The target is the phosphatidylglycerol/phosphatidylinositol transfer protein of Clonorchis sinensis.

Target sequence: MHLQNLLTRIMMVWMLHVTTATFYTKCNVKNARDISLISVMITPCDSIPCTLFKGEMASLDISFTANADIAAGVASAHALYGGFHIRFPHLEGNVCDFVDRSCPIVAGSIYTFTFAKVVDKQLPSTTLSIRWELRDSEGNNFICIELPLQIGEPRSSFGY

Starting binder sequence: SQEEYNKESKAQRMKYFNIVKNGGIPLTDEEKEEVMDTLLDLYIAAGVLTQEEKDEIMAVLKQ

All structures and binding effects described here were computed, not measured.

## Variant 1

With Tyr16 to Asp, Ile44 to Ala and Ala45 to Gln in the binder, predicted binding fell sharply below that of the parent, the starting design. No reliable pose emerged. In the parent, binder Tyr16 lay against target Phe84, Ile44 grazed Gln122, and Ala45 nestled among Phe88, Gln122 and Leu123. Polar side chains may have suited the aromatic neighbours poorly.

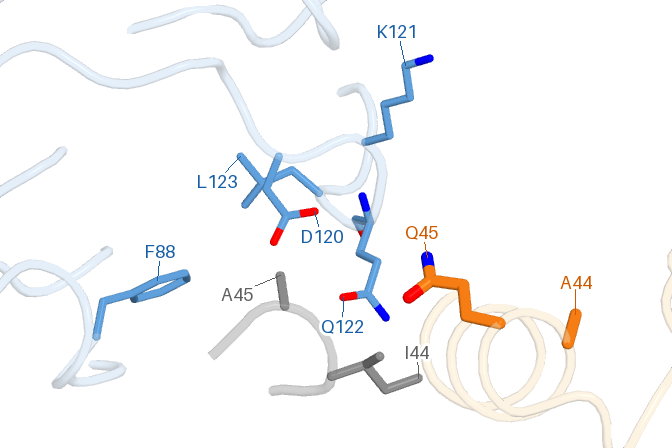
Ala45 to Gln and Ile44 to Ala on the parent's pose near target Phe88 and Asp120 through Leu123, with old side chains gray, new ones orange and target residues blue. Each close-up shows one of several predicted models, with close polar atoms joined by dashes; some don't hold up in repeat predictions, and the text doesn't count them.

## Variant 2

Tyr16 to Phe, Asp41 to Arg and Ala45 to Leu yielded a looser predicted binder. All three positions kept their partners, and binder Leu42 gained target Ile86. Arg41, still against target Pro124, brought a positive charge near Lys54. Repulsion was one possible cost, though the contacts did not settle the cause.

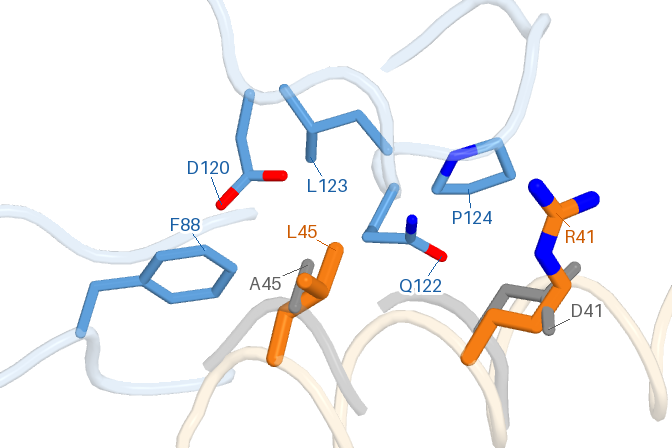
Ala45 to Leu and Asp41 to Arg beside target Phe88, Gln122, Leu123 and Pro124.

## Variant 3

As a result of Tyr5 to Asp, Leu39 to Met, Leu42 to Tyr and Ala46 to Leu, computed affinity dropped steeply. The complex could not be placed with confidence. The parent's Leu42 sat against target Tyr81, Pro124 and Leu128, and its Ala46 against Phe88, so larger residues may have crowded this hydrophobic surface.

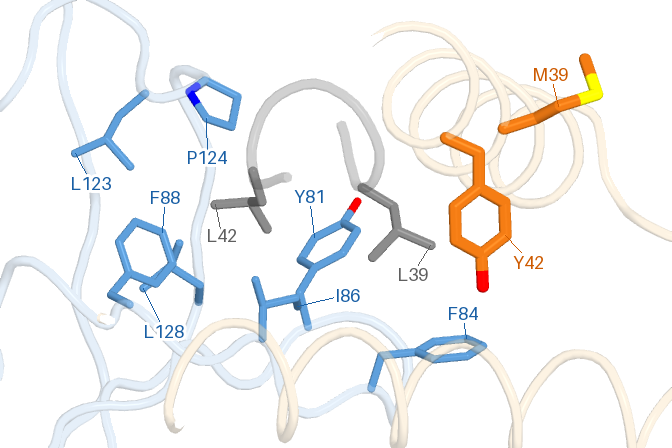
Leu42 to Tyr and Leu39 to Met on the parent's pose, with target Tyr81, Phe84, Ile86, Pro124 and Leu128.

## Variant 4

Tyr16 to Phe, Asp41 to Ser and Ala45 to Leu were predicted to leave the binder less able to bind. Ser41 kept target Pro124 and binder Leu42 gained Ile86, but Phe16 slipped off Phe84 and Leu45 lost Phe88. This differed from variant 2 only at position 41, so arginine's charge was unlikely to be the whole explanation there.

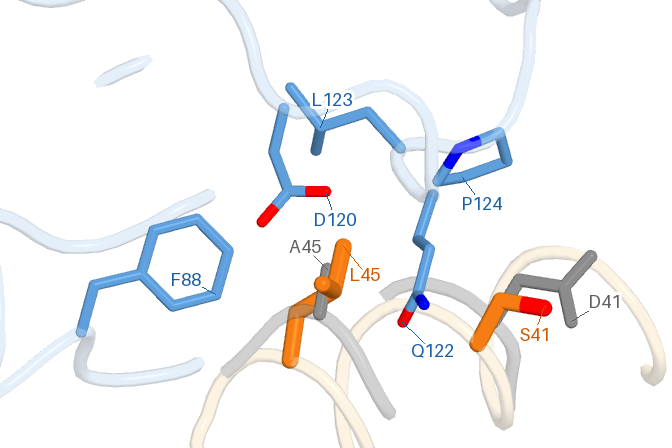
Ala45 to Leu and Asp41 to Ser beside target Phe88, Gln122, Leu123 and Pro124.

## Variant 5

With Ile19 to Val, Glu34 to Tyr and Ile44 to Thr in place, the binder was expected to underperform the parent badly. No dependable pose was found, which the contacts did not explain: binder Ile19 and Glu34 had made no lasting contact, and Ile44 only brushed target Gln122. The binder's own fold may have suffered.

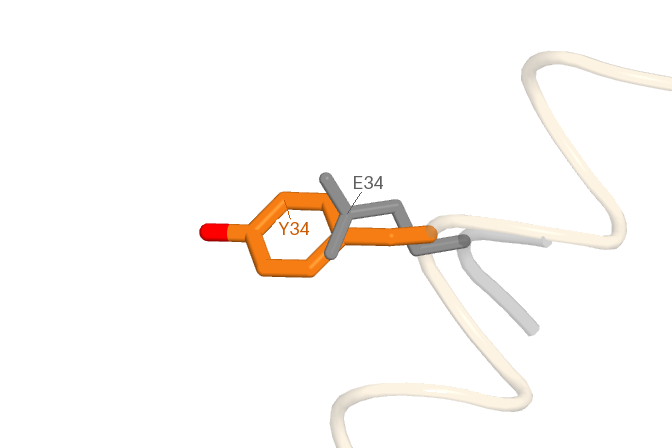
Glu34 to Tyr on the parent's pose, with no target residue close enough to draw.

## Variant 6

The variant with Met36 to Ile, Thr38 to Ile, Asp41 to Ser and Ala45 to Pro bound far more weakly in the prediction. Its placement was uncertain. Proline lacks the amide hydrogen a helix needs, so it may have distorted the binder's second helix where Ala45 had met target Phe88, Gln122 and Leu123.

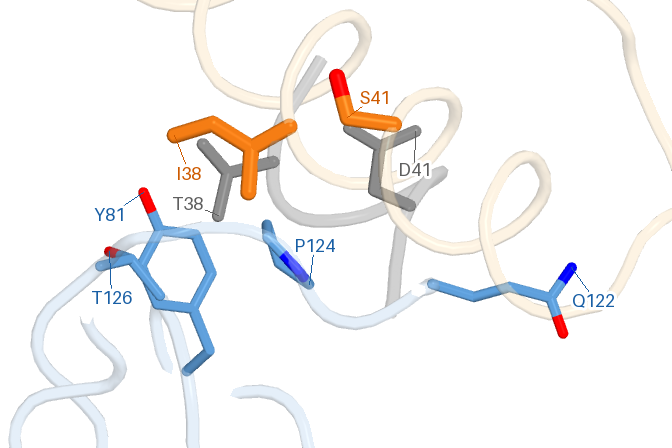
Thr38 to Ile and Asp41 to Ser on the parent's pose, near target Tyr81, Pro124 and Thr126.

## Variant 7

With Thr38 to Ile, Leu39 to Ala and Ala45 to Leu, binding was expected to stay about level with the parent. Ile38 lost target Thr126, Ala39 kept only Phe84, Leu45 lost Phe88, and binder Asp41 left Pro124. Meanwhile, binder Met36 and Tyr43 reached Phe84, and Leu42 reached Ile86. This repacking may have offset the losses, and the parent was kept.

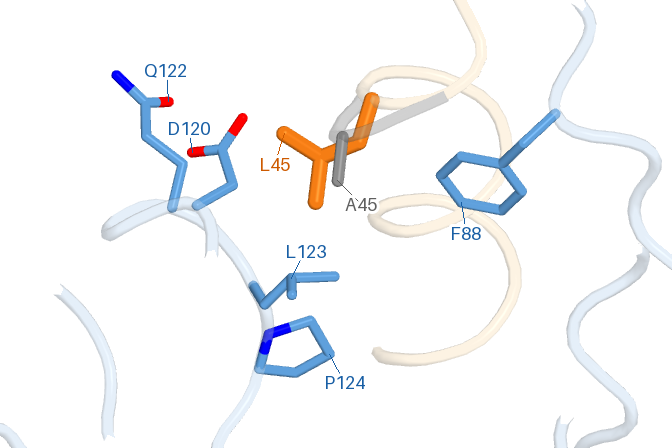
Ala45 to Leu with target Phe88, Asp120, Gln122, Leu123 and Pro124.

## Variant 8

Tyr5 to Phe, Tyr16 to Ala, Leu42 to His and Ala46 to Tyr yielded a much looser predicted binder. No trustworthy complex formed. Plausible costs included a polar ring replacing the central Leu42, a bulky one facing target Phe88, and too short a side chain at position 16 to reach Phe84.

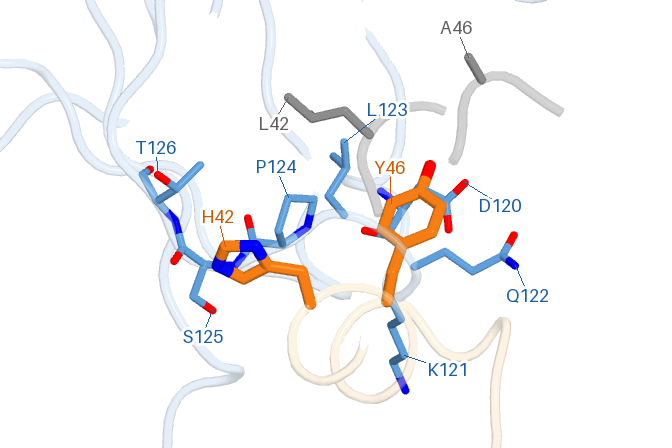
Leu42 to His and Ala46 to Tyr on the parent's pose, beside target Asp120 through Thr126.

## Variant 9

After Tyr5 to Gln, Gln12 to Trp, Lys15 to Leu and Asp41 to Ala, computed affinity roughly held. Gln5 gave up the tyrosine's packing and backbone hydrogen bond with target Arg87, and Trp12 found no stable partner. Binder Leu15 took over from Tyr16 against Phe84, while Ala41 kept Pro124. The Arg87 interaction thus seemed dispensable in this combination. The parent stayed.

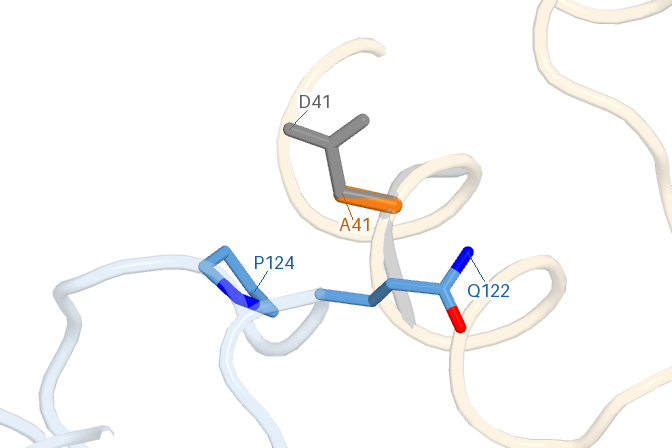
Asp41 to Ala beside target Gln122 and Pro124.

## Variant 10

Tyr5 to Trp, Lys15 to Glu, Tyr43 to Glu and Ala46 to Pro were predicted to leave the binder far less able to bind. The pose was unresolved. Glutamate was probably a poor substitute for the binder's Tyr43 ring against target Ile86, and proline may have disturbed the helix beside Phe88.

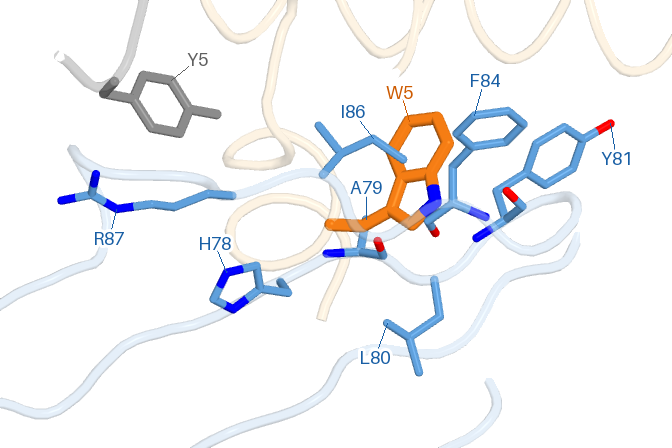
Tyr5 to Trp on the parent's pose, with target Tyr81, Phe84, Ile86 and Arg87.

## Variant 11

With Arg13 to Phe, Thr38 to Ile and Asp41 to Arg in place, the binder was predicted to outbind the parent. Ile38 kept target Tyr81, Pro124 and Thr126, offering them a more hydrophobic surface. Arg41 hydrogen-bonded to the Leu123 backbone, a bond absent in variant 2, although it again lay near Lys54. Phe13 skimmed Phe84, and binder Leu42 gained Ile86 as Leu39 lost it.

Better packing and the new bond may both have helped. All three mutations were carried into the new parent.

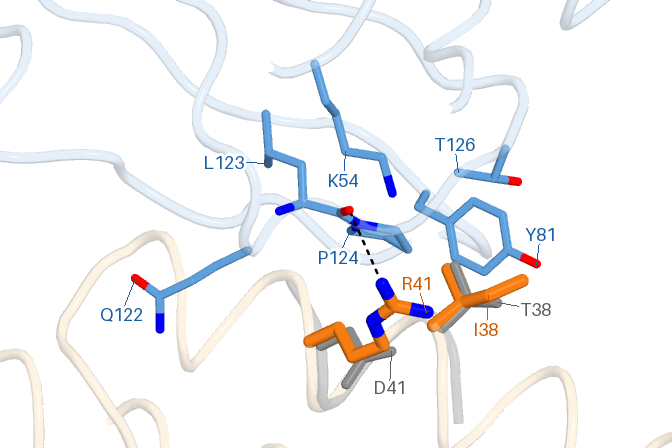
Thr38 to Ile and Asp41 to Arg with target Lys54, Tyr81, Leu123, Pro124 and Thr126.

## Variant 12

All told, Leu39 to Met, Leu42 to Glu and Ala45 to Arg made modelled binding much weaker. No convincing pose remained. Binder Leu42 had been surrounded by target Tyr81, Ile86, Pro124 and Leu128, where a carboxylate would probably lose its water without finding a counter-charge.

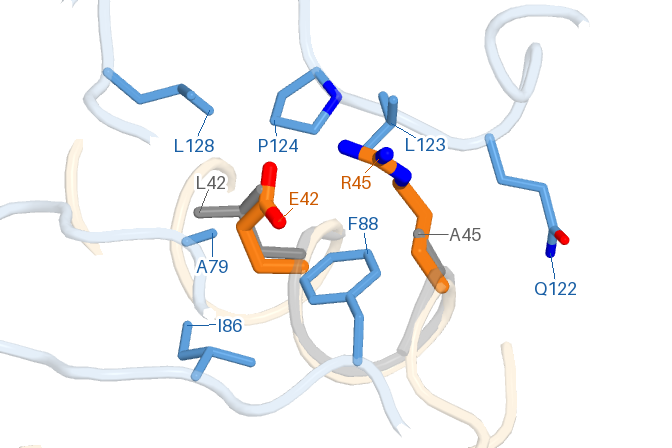
Leu42 to Glu and Ala45 to Arg on the parent's pose, among target Ile86, Phe88, Leu123, Pro124 and Leu128.

## Variant 13

With Leu42 to Ala, Ala45 to Gly and Ala46 to Thr, binding was expected to decrease greatly relative to the parent. The docking was unreliable. Trimming Leu42 probably hollowed out the hydrophobic contact, while glycine and threonine, both poorer helix formers than alanine, may have loosened the turn facing target Phe88.

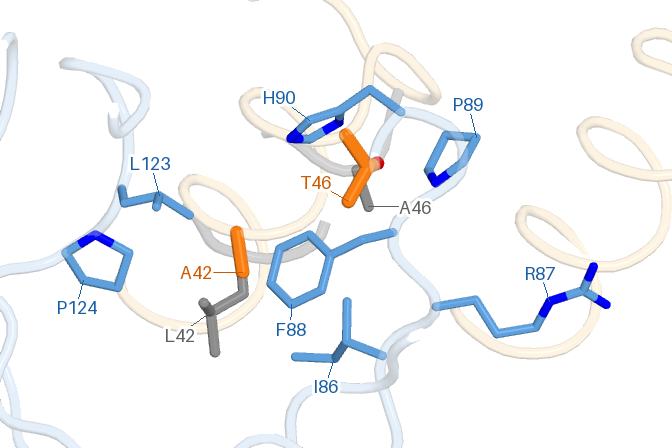
Leu42 to Ala and Ala46 to Thr near target Ile86, Phe88, Leu123 and Pro124.

## Variant 14

Gln2 to His, Ile38 to Leu, Leu39 to Ala and Leu42 to Glu yielded a far looser predicted binder. Its position on the target was ill defined. Ala39 had been tolerated in variant 7, whereas Glu42 recurred from variant 12, making a charge against target Ile86 and Leu128 the likelier culprit, though it was never tested alone.

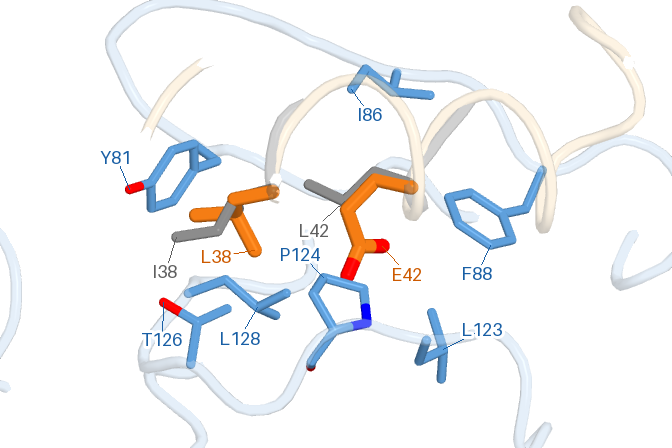
Leu42 to Glu and Ile38 to Leu on the parent's pose, with target Tyr81, Ile86, Pro124, Thr126 and Leu128.

## Variant 15

As a result of Gln2 to Glu, Gln12 to Arg, Ile44 to Val and Ala45 to Leu, computed affinity increased. Leu45 kept target Phe88 and Leu123 and exchanged Gln122 for His90 and Asp120. Glu2 traded Pro89 for a glancing contact with Arg87, Arg12 brushed Phe84, and Val44 stood clear.

Leucine's longer reach may have helped, but it had brought no net gain in variants 2, 4 or 7, so any benefit seemed to depend on its surroundings. All four mutations passed into the new parent.

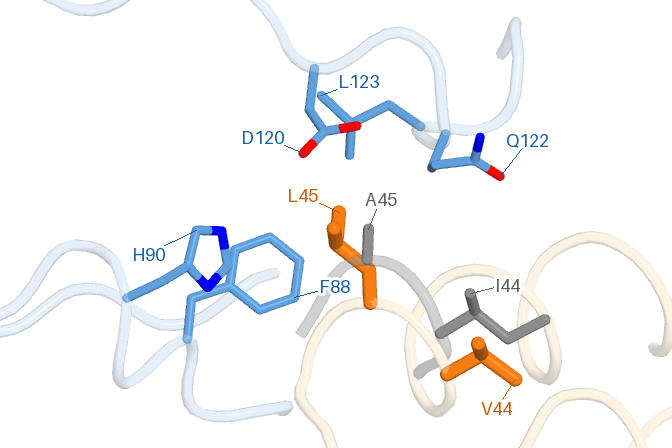
Ala45 to Leu and Ile44 to Val with target Phe88, His90, Asp120, Gln122 and Leu123.

## Variant 16

Tyr5 to Arg, Tyr16 to Gln and Leu45 to Glu were predicted to leave the binder much less able to bind. No credible pose was obtained. In the parent's arrangement, Arg5 would have faced target Arg87 and Glu45 would have neighboured Asp120, both potentially repulsive, while Phe84 would have lost an aromatic partner.

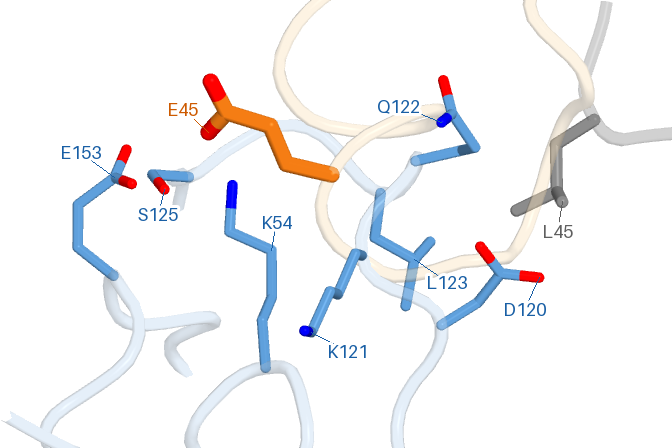
Leu45 to Glu on the parent's pose, near target Asp120 through Leu123.

## Variant 17

With Arg12 to Tyr, Tyr16 to Phe, Arg41 to Trp and Tyr43 to Leu in place, the binder was expected to fall far short of the parent. Binder Tyr12, Phe13 and Phe16 all met target Phe84, though Leu43 kept only Ile86. Trp41 lay against Leu123 and Pro124 and hydrogen-bonded to the Gln122 backbone.

Binder Leu45, however, shifted to Gln122 and lost Phe88, His90 and Asp120. The bulky indole may have displaced it, at a cost the new contacts did not repay.

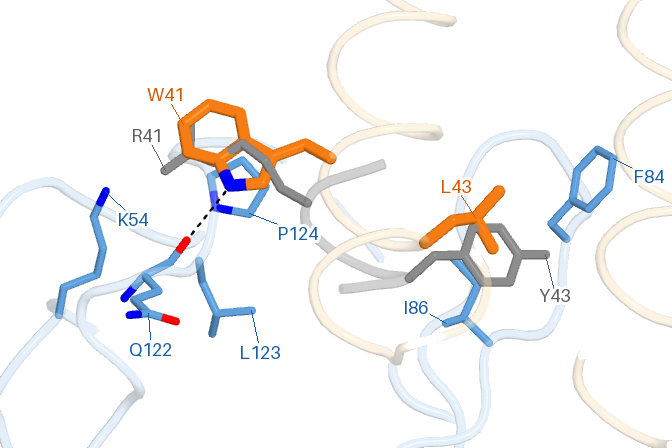
Arg41 to Trp and Tyr43 to Leu with target Lys54, Phe84, Ile86, Gln122, Leu123 and Pro124.

## Variant 18

The variant with Tyr16 to Phe, Asn18 to Asp, Met36 to Ile and Leu49 to Phe bound more strongly in the prediction. Phe16 retained target Phe84, and binder Arg12 settled more firmly against that ring. The other mutated residues made no persistent target contact, and Phe16 had also appeared in weaker variants, so the contacts left the gain largely unexplained. All four mutations were carried forward as the new parent.

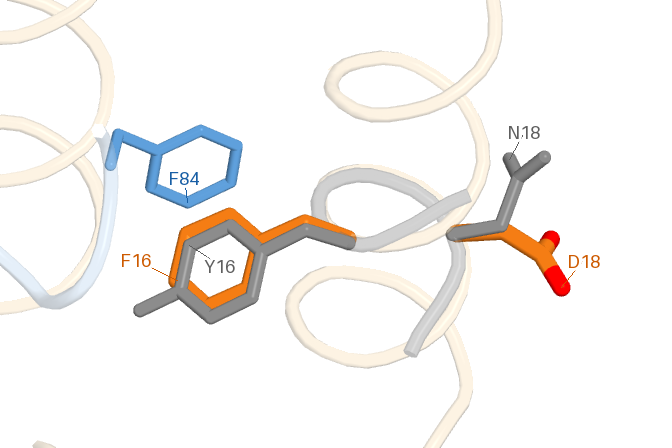
Tyr16 to Phe and Asn18 to Asp with target Phe84.

## Variant 19

With Tyr5 to Phe, Leu39 to Asp and Arg41 to Gly, binding was expected to decrease sharply relative to the parent. No pose could be trusted. Asp39 would have set a charge against target Tyr81 and Phe84, while Gly41 removed the side chain reaching Leu123 and Pro124 and may have weakened the helix.

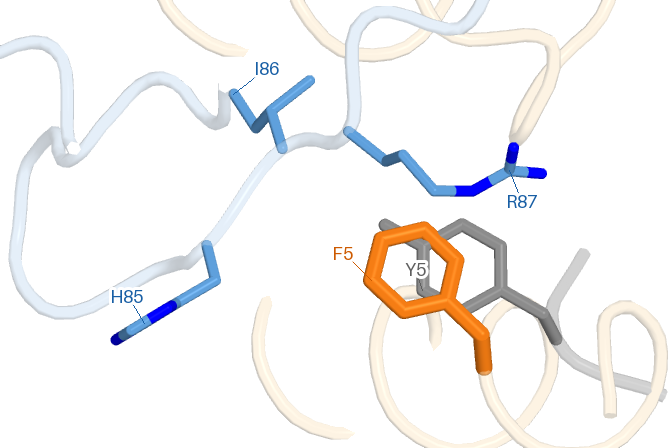
Tyr5 to Phe beside target His85, Ile86 and Arg87.

## What the target asks of a binder

The best design was variant 18, which included the mutations of variants 11 and 15. It was predicted to bind far better than the start, with a confidently modelled interface.

Final binder sequence: SEEEYNKESKARFMKFFDIVKNGGIPLTDEEKEEVIDILLRLYVLAGVFTQEEKDEIMAVLKQ

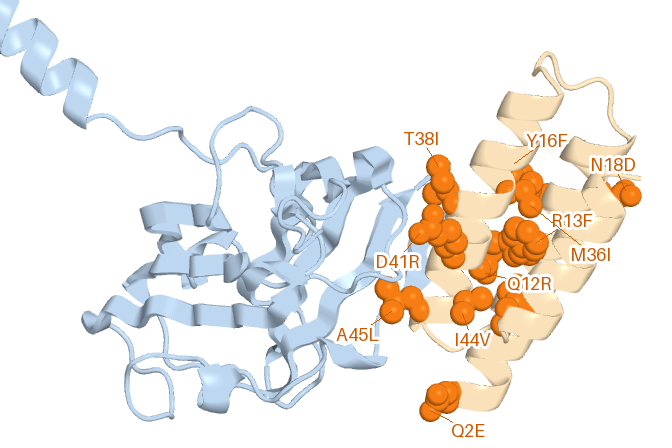
The final complex, with the target pale blue, the binder pale orange and side chains that differ from the start as orange spheres.

Because mutations always came in groups, preferences at single positions remain inferences. The predictions favored a largely hydrophobic face on the binder's second helix, centred on Leu42 against target Tyr81, Ile86, Pro124 and Leu128. Every variant replacing that leucine fared far worse, as did every one replacing the small Ala46 beside Phe88.

Around this centre, they favored Ile38 against target Tyr81, Pro124 and Thr126, Leu39 against Tyr81 and Phe84, and Tyr43 across Phe84 and Ile86, although alanine was once tolerated at 39. Position 45 accepted alanine or leucine, with leucine faring best when it reached Phe88, His90 and Asp120. At the more permissive position 41, the best design used arginine to reach the Leu123 backbone despite nearby Lys54.

On the first helix, the predictions favored a nonpolar partner for target Phe84, finally Phe16 assisted by Arg12. Binder Tyr5 supplied a backbone hydrogen bond to Arg87, though one variant managed without it. They disfavored charges at binder positions 39, 42, 43 and 45, extra bulk at 42 or 46, and proline or glycine in the contacting helix.